Interviewer: The target is a DUF3037 domain-containing protein from Bacteroidota: MQELHLYEYAIIRLVPRVDREEFINIGVIVYCKERSYLDCKYHLNEKRIQCLTTKELDFDELKAHLDSFVAIAKGEKINHPISRLDPGSRFRWLTAIRSTIIQSSRIHPGRSIDPAKAFENLFEKMVL

The starting nanobody is: QVQLVESGGGLVQAGGSLRLSCAASRYISDDDFVAWFRRAPGKEREFVAAIMLRGGDTYYADSVKGRFTISRDHAKNTVSLQMNSLRPEDTAVYYCAIGNGGSADFFNFDGAYWGQGTRVTVSA

Here is the predicted structure of the unmutated complex.
Amino acid sequence: MQELHLYEYAIIRLVPRVDREEFINIGVIVYCKERSYLDCKYHLNEKRIQCLTTKELDFDELKAHLDSFVAIAKGEKINHPISRLDPGSRFRWLTAIRSTIIQSSRIHPGRSIDPAKAFENLFEKMVL
Amino acid sequence: QVQLVESGGGLVQAGGSLRLSCAASRYISDDDFVAWFRRAPGKEREFVAAIMLRGGDTYYADSVKGRFTISRDHAKNTVSLQMNSLRPEDTAVYYCAIGNGGSADFFNFDGAYWGQGTRVTVSA
Repeated sequence: MQELHLYEYAIIRLVPRVDREEFINIGVIVYCKERSYLDCKYHLNEKRIQCLTTKELDFDELKAHLDSFVAIAKGEKINHPISRLDPGSRFRWLTAIRSTIIQSSRIHPGRSIDPAKAFENLFEKMVL
Repeated sequence: QVQLVESGGGLVQAGGSLRLSCAASRYISDDDFVAWFRRAPGKEREFVAAIMLRGGDTYYADSVKGRFTISRDHAKNTVSLQMNSLRPEDTAVYYCAIGNGGSADFFNFDGAYWGQGTRVTVSA
């Protein structure tokens, strides 16, 4: 009998103009304390983004920022003090409320036998 | 330009406590993070603690968890680091830094403002 694990997730948002509060979902982050699981990935749909804003976006710079976001989530050996902390601390850092062009939704709970599968399903459903 | 002034350092016996304070020349807003770093002689600067002011989330290096507490005094526009159960290996110059909490990669180090530091010496 497989056990359901409590996990938490957030949607990563692109907010091209912070003062307008308009956004598009670009990623998902999922944390499961019981499994020491934390993962994050993103997808930039340039056509959808261009429909949202006339602002000229530097997609290379944006991708670099998001790659760092993902690296911190995965705990990769980068020169970043937060990436060296426990998964819960990294999750709280990445999902903290911010007033920048990369923002997080509220944290939402879920239950799953497999947090990695929940992660992929959320990405498909919320981002793609 | 932002000027930061650390205070509260000194000499203390192992097991003792000190409270460090960081004052900034501008208002510390909810969009900021404030972090404490330290540098022991001959070593690289290392992360100690941070607070993300929007929401009040705190972060600690493993070496100080349970002994150090970072907090904000909104009325005084300061951030404090309460250091308890001090050990000789906590001996260092302690620096505060303020930066934009919006970048996940913390690379606002290039744009971060640093104080001159306050010396903490913990004798055996």

Designer: Every structure and effect on binding described here is computed rather than measured.

Interviewer: Numbering each chain sequentially, what does F to Y at position 107, in the binder's CDR3, do?

Designer: It ranks about the same, so F107 stays. The phenylalanine has no consistent contact here, while tyrosine lies against target F69 and W93 and hydrogen-bonds to the I102 backbone. Those contacts bring no clear predicted gain.

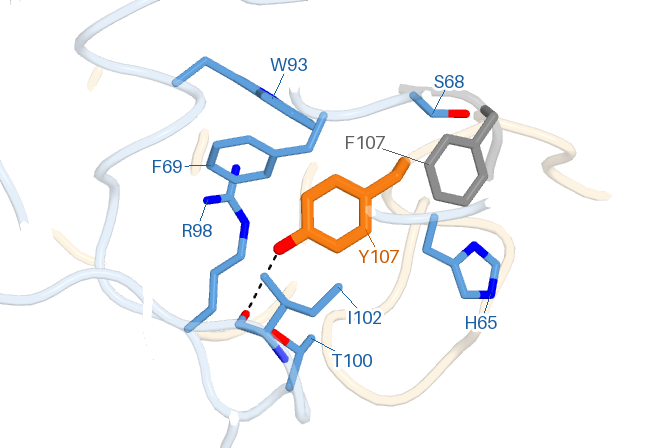
F to Y at position 107, with the old side chain gray, the new one orange, and target H65, S68, F69, W93, R98, T100 and I102 blue. In every panel, a dashed line is a polar contact in that particular model; the text goes by what most predictions agree on, which may be fewer bonds.

Interviewer: And D to S at position 105, in the same loop?

Designer: That is predicted to strengthen binding and becomes the best design so far. Neither residue reliably touches the target, so the cause may be indirect. Binder F47 gains contact with target I82, and binder F109 with target W93, while binder Y59 loses target S89.

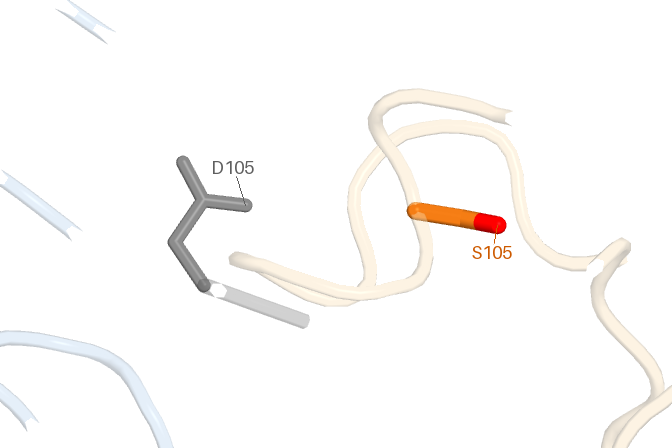
D to S at position 105, with no target residue near enough to draw.

Interviewer: What about F to L at position 33 in CDR1, with S to D at position 105 and F to W at position 109 in CDR3?

Designer: The combination ranks higher and carries forward. L33 keeps target W93 and adds I82. W109 gives up target W93 but retains H80 and P81 and reaches N79, with backbone hydrogen bonding. The restored D105 has no steady partner, and binder K65 loses its salt bridge to target D86. Leucine and the broader tryptophan ring may fit this surface better, but no single change can take the credit.

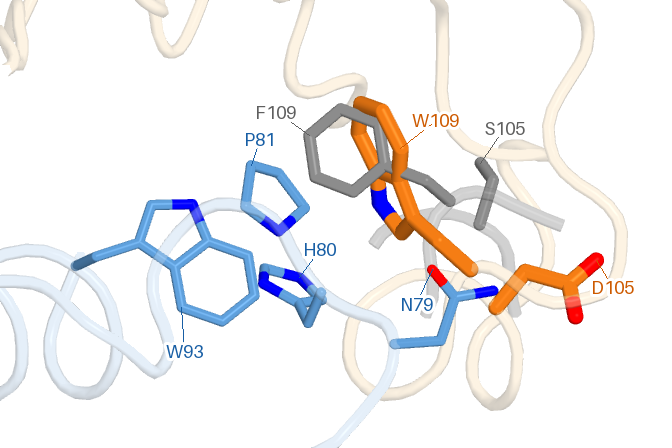
F to W at position 109 and S to D at position 105, with target N79, H80, P81 and W93.

Interviewer: How does G to E at position 99, in CDR3, fare?

Designer: It is a far poorer predicted binder, so G99 stays. Neither residue holds a target contact, but binder F106 loses its backbone hydrogen bond to target H80, and binder F107 loses target L94. A charged side chain replacing glycine may distort the loop.

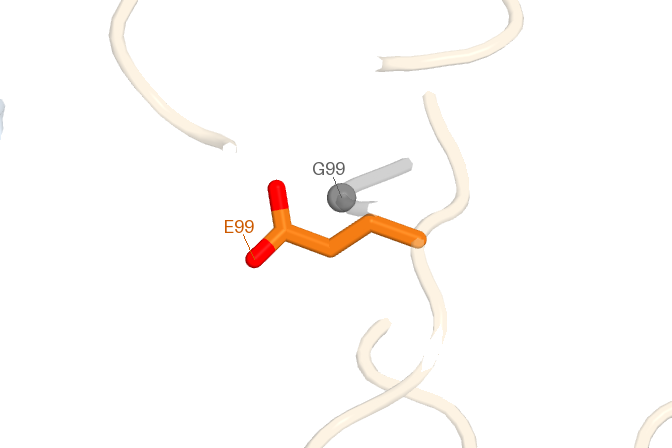
G to E at position 99, with no target residue close enough to show.

Interviewer: And Y to V at position 59, in CDR2?

Designer: The modelled interaction gets much weaker, and the change is dropped. Tyrosine spreads across target I82, L85, S89, R92 and W93. Valine is probably too small to cover that patch, though the variant cannot be placed reliably enough to tell.

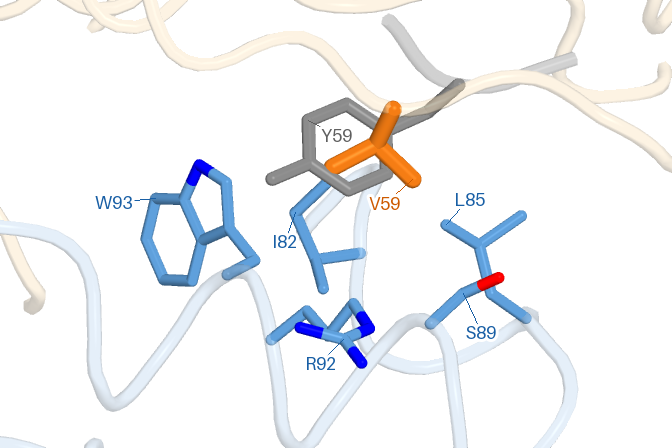
Y to V at position 59, with target I82, L85, S89, R92 and W93.

Interviewer: Suppose a trial combines L to I at position 33, F to I at position 107 and, also in CDR3, D to F at position 110?

Designer: It ranks far lower and is set aside. In the best design so far, F107 nestles among target S68, F69, I72, W93, L94, R98 and I102. I107 meets target H65 and H80 instead. I33 loses target I82, and F110 trades a hydrogen bond to target N79 for a glancing touch. Vacating the largely hydrophobic pocket plausibly hurts, but that change is not isolated.

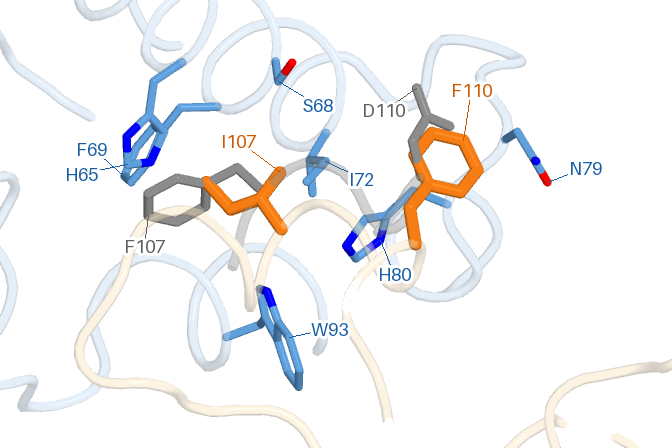
F to I at position 107 and D to F at position 110, with target H65, S68, F69, I72, N79, H80 and W93.

Interviewer: What comes of A to S at position 104, in CDR3?

Designer: Predicted binding is essentially unchanged, so A104 remains. Alanine rests against target H65, whereas serine only grazes it. Either small side chain seems tolerable.

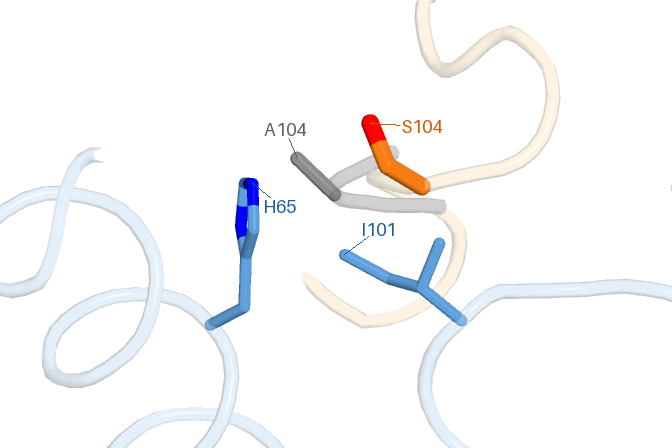
A to S at position 104, with target H65 and I101.

Interviewer: And L to G at position 53, in CDR2?

Designer: This is expected to be a stronger binder and becomes the best design so far. Neither residue consistently meets the target, so contacts don't explain it. Glycine might let the loop bend with less strain.

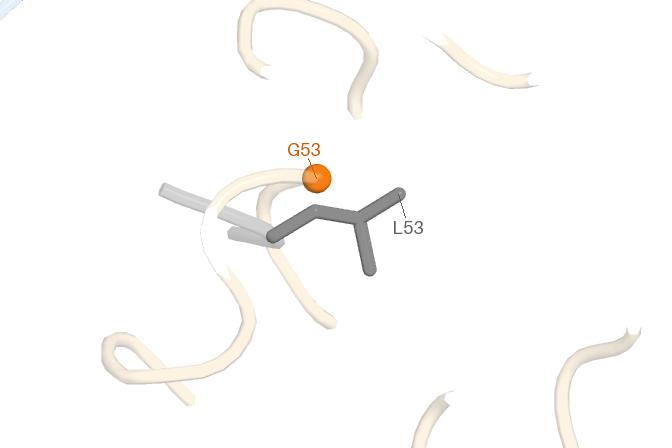
L to G at position 53, with no target residue near enough to draw.

Interviewer: What about Y to I at position 59, plus S to L at position 103 and F to Q at position 106 in CDR3?

Designer: Together they are predicted to weaken binding greatly, and none is kept. L103 adds target H65 and I102, while Q106 hydrogen-bonds to target T100 but loses the backbone bond to H80. I59 retains only target S89 and W93. That fits a need for tyrosine's broad ring, although the other changes may contribute.

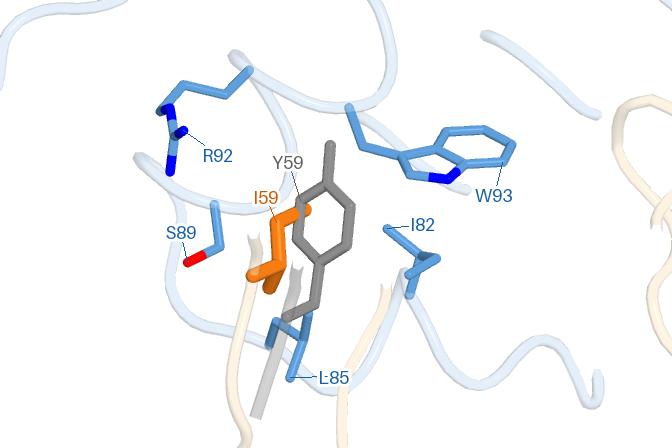
Y to I at position 59, with target I82, L85, S89, R92 and W93.

Interviewer: How about D to Y at position 31 in CDR1, A to I at position 104 and D to Y at position 110?

Designer: That variant ranks far lower and is discarded. Beforehand, D31 hydrogen-bonds to the target's S99 backbone, A104's backbone to target H65, and D110 to target N79. Bulkier residues may disrupt these bonds, but the variant's placement is too uncertain to say.

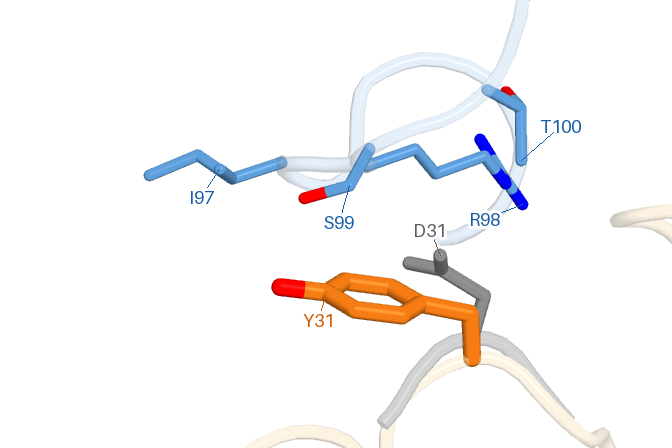
D to Y at position 31, overlaid on the earlier design's pose, with target I97, R98, S99 and T100.

Interviewer: And D to E at position 31, D to E at position 57 in CDR2, and D to N at position 110?

Designer: The modelled interaction gets far weaker, so the aspartates stay. E57 gains a salt bridge to target R92. E31 keeps the bond to target S99 but loses T100, and N110 merely brushes target N79, without the hydrogen bond. Exact length or charge may matter, though these changes can't be separated.

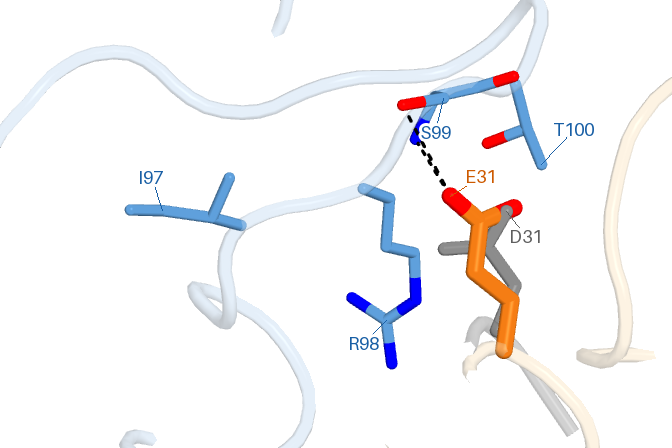
D to E at position 31, with target I97, R98, S99 and T100.

Interviewer: What follows from M to R at position 52 in CDR2, A to L at position 104 and D to P at position 105?

Designer: A much poorer predicted binder, which is not kept. M52 lies against target A96 and R98, and both A104 and D105 touch target H65. Arginine could repel R98, while leucine and proline could crowd or stiffen CDR3. Without a trustworthy structure for the variant, that remains conjecture.

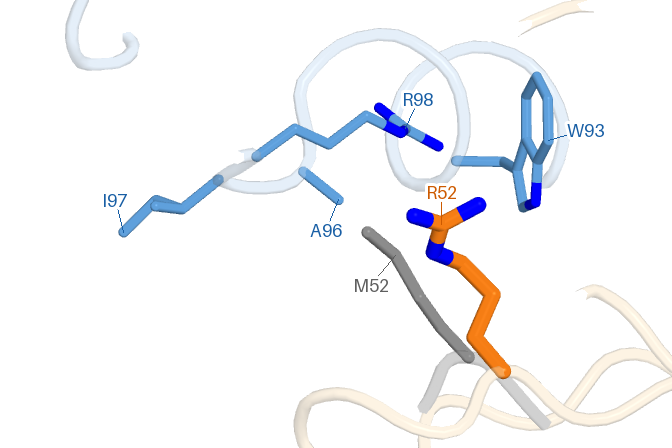
M to R at position 52, with target W93, A96, I97 and R98.

Interviewer: And L to D at position 33?

Designer: It is expected to be a far weaker binder, so L33 stays. Aspartate forms a salt bridge with target R98 but abandons I82 and W93. The charge pair apparently cannot replace that hydrophobic packing.

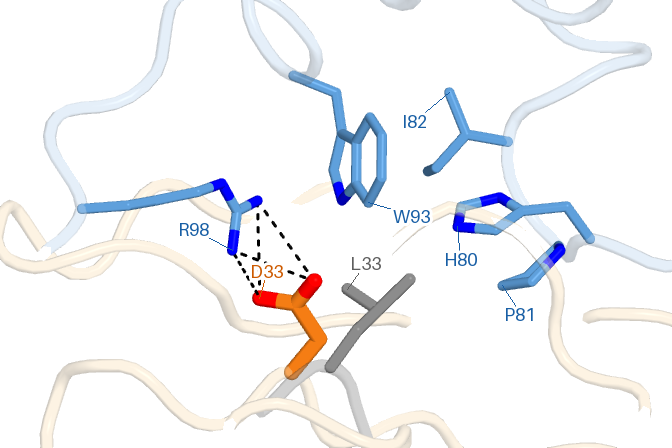
L to D at position 33, with target H80, P81, I82, W93 and R98.

Interviewer: What does A to L at position 35, in CDR1, do?

Designer: It ranks much lower and is dropped. Leucine touches target P81 as alanine does, but the binder's framework residues F37 and F47 lose that proline, and binder Y59 loses target I82. The extra bulk may prop the surfaces apart.

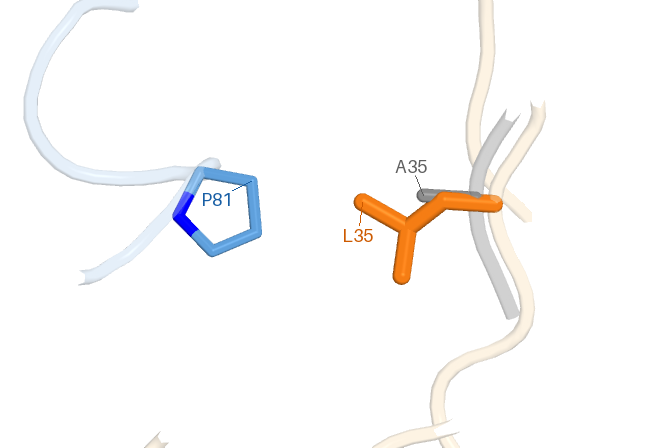
A to L at position 35, with target P81.

Interviewer: And A to Y at position 35?

Designer: That is predicted to weaken binding sharply, so A35 remains. Tyrosine also touches target P81, but binder D31 loses target R98 and S99. Binder K65 regains its salt bridge to target D86, while binder D62 brings a like charge near that same residue. Again, a larger side chain seems to shift the fit.

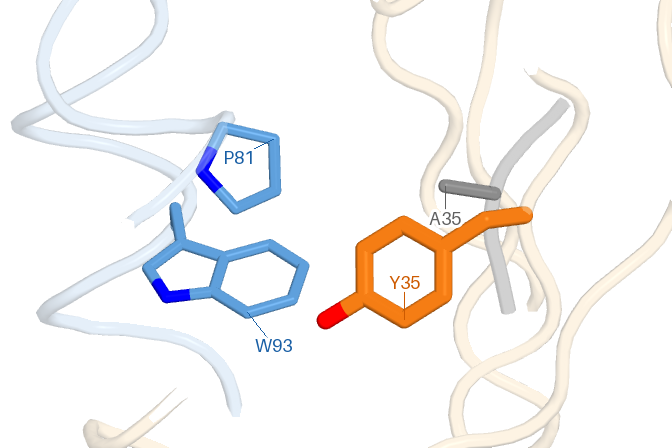
A to Y at position 35, with target P81 and W93.

Interviewer: Which design is best overall?

Designer: The one carrying F to L at position 33, L to G at position 53 and F to W at position 109. It ranks far higher than the start, with a confidently predicted interface.

Its sequence is: QVQLVESGGGLVQAGGSLRLSCAASRYISDDDLVAWFRRAPGKEREFVAAIMGRGGDTYYADSVKGRFTISRDHAKNTVSLQMNSLRPEDTAVYYCAIGNGGSADFFNWDGAYWGQGTRVTVSA

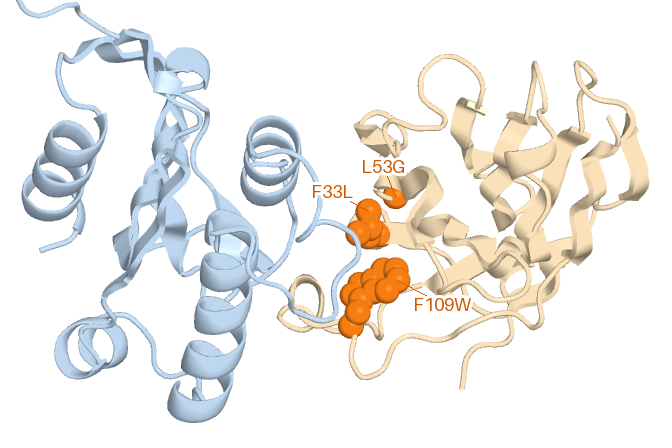
The final complex, with the target pale blue, the binder pale orange and the side chains that differ from the start as orange spheres.

Interviewer: What does this target want from a binder?

Designer: The predictions favor hydrophobic coverage around target W93, with aromatic rings at binder Y59 and F107 and leucine at position 33. Along target N79 to P81, the preferred design places a broad W109 and a small A35, which appears to let binder F37 and F47 reach the proline. It also keeps binder D31 and D110 hydrogen-bonded to target S99 and N79 respectively, an uncharged M52 beside target R98, and glycine at position 53. Support for the choices at positions 31, 52, 109 and 110 comes only from contacts and combined changes.

The predictions disfavor aspartate at binder position 33, bulk at 35, smaller branched residues at 59 and glutamate at 99. A new salt bridge is no assurance of better predicted binding when packing or hydrogen bonds are lost with it.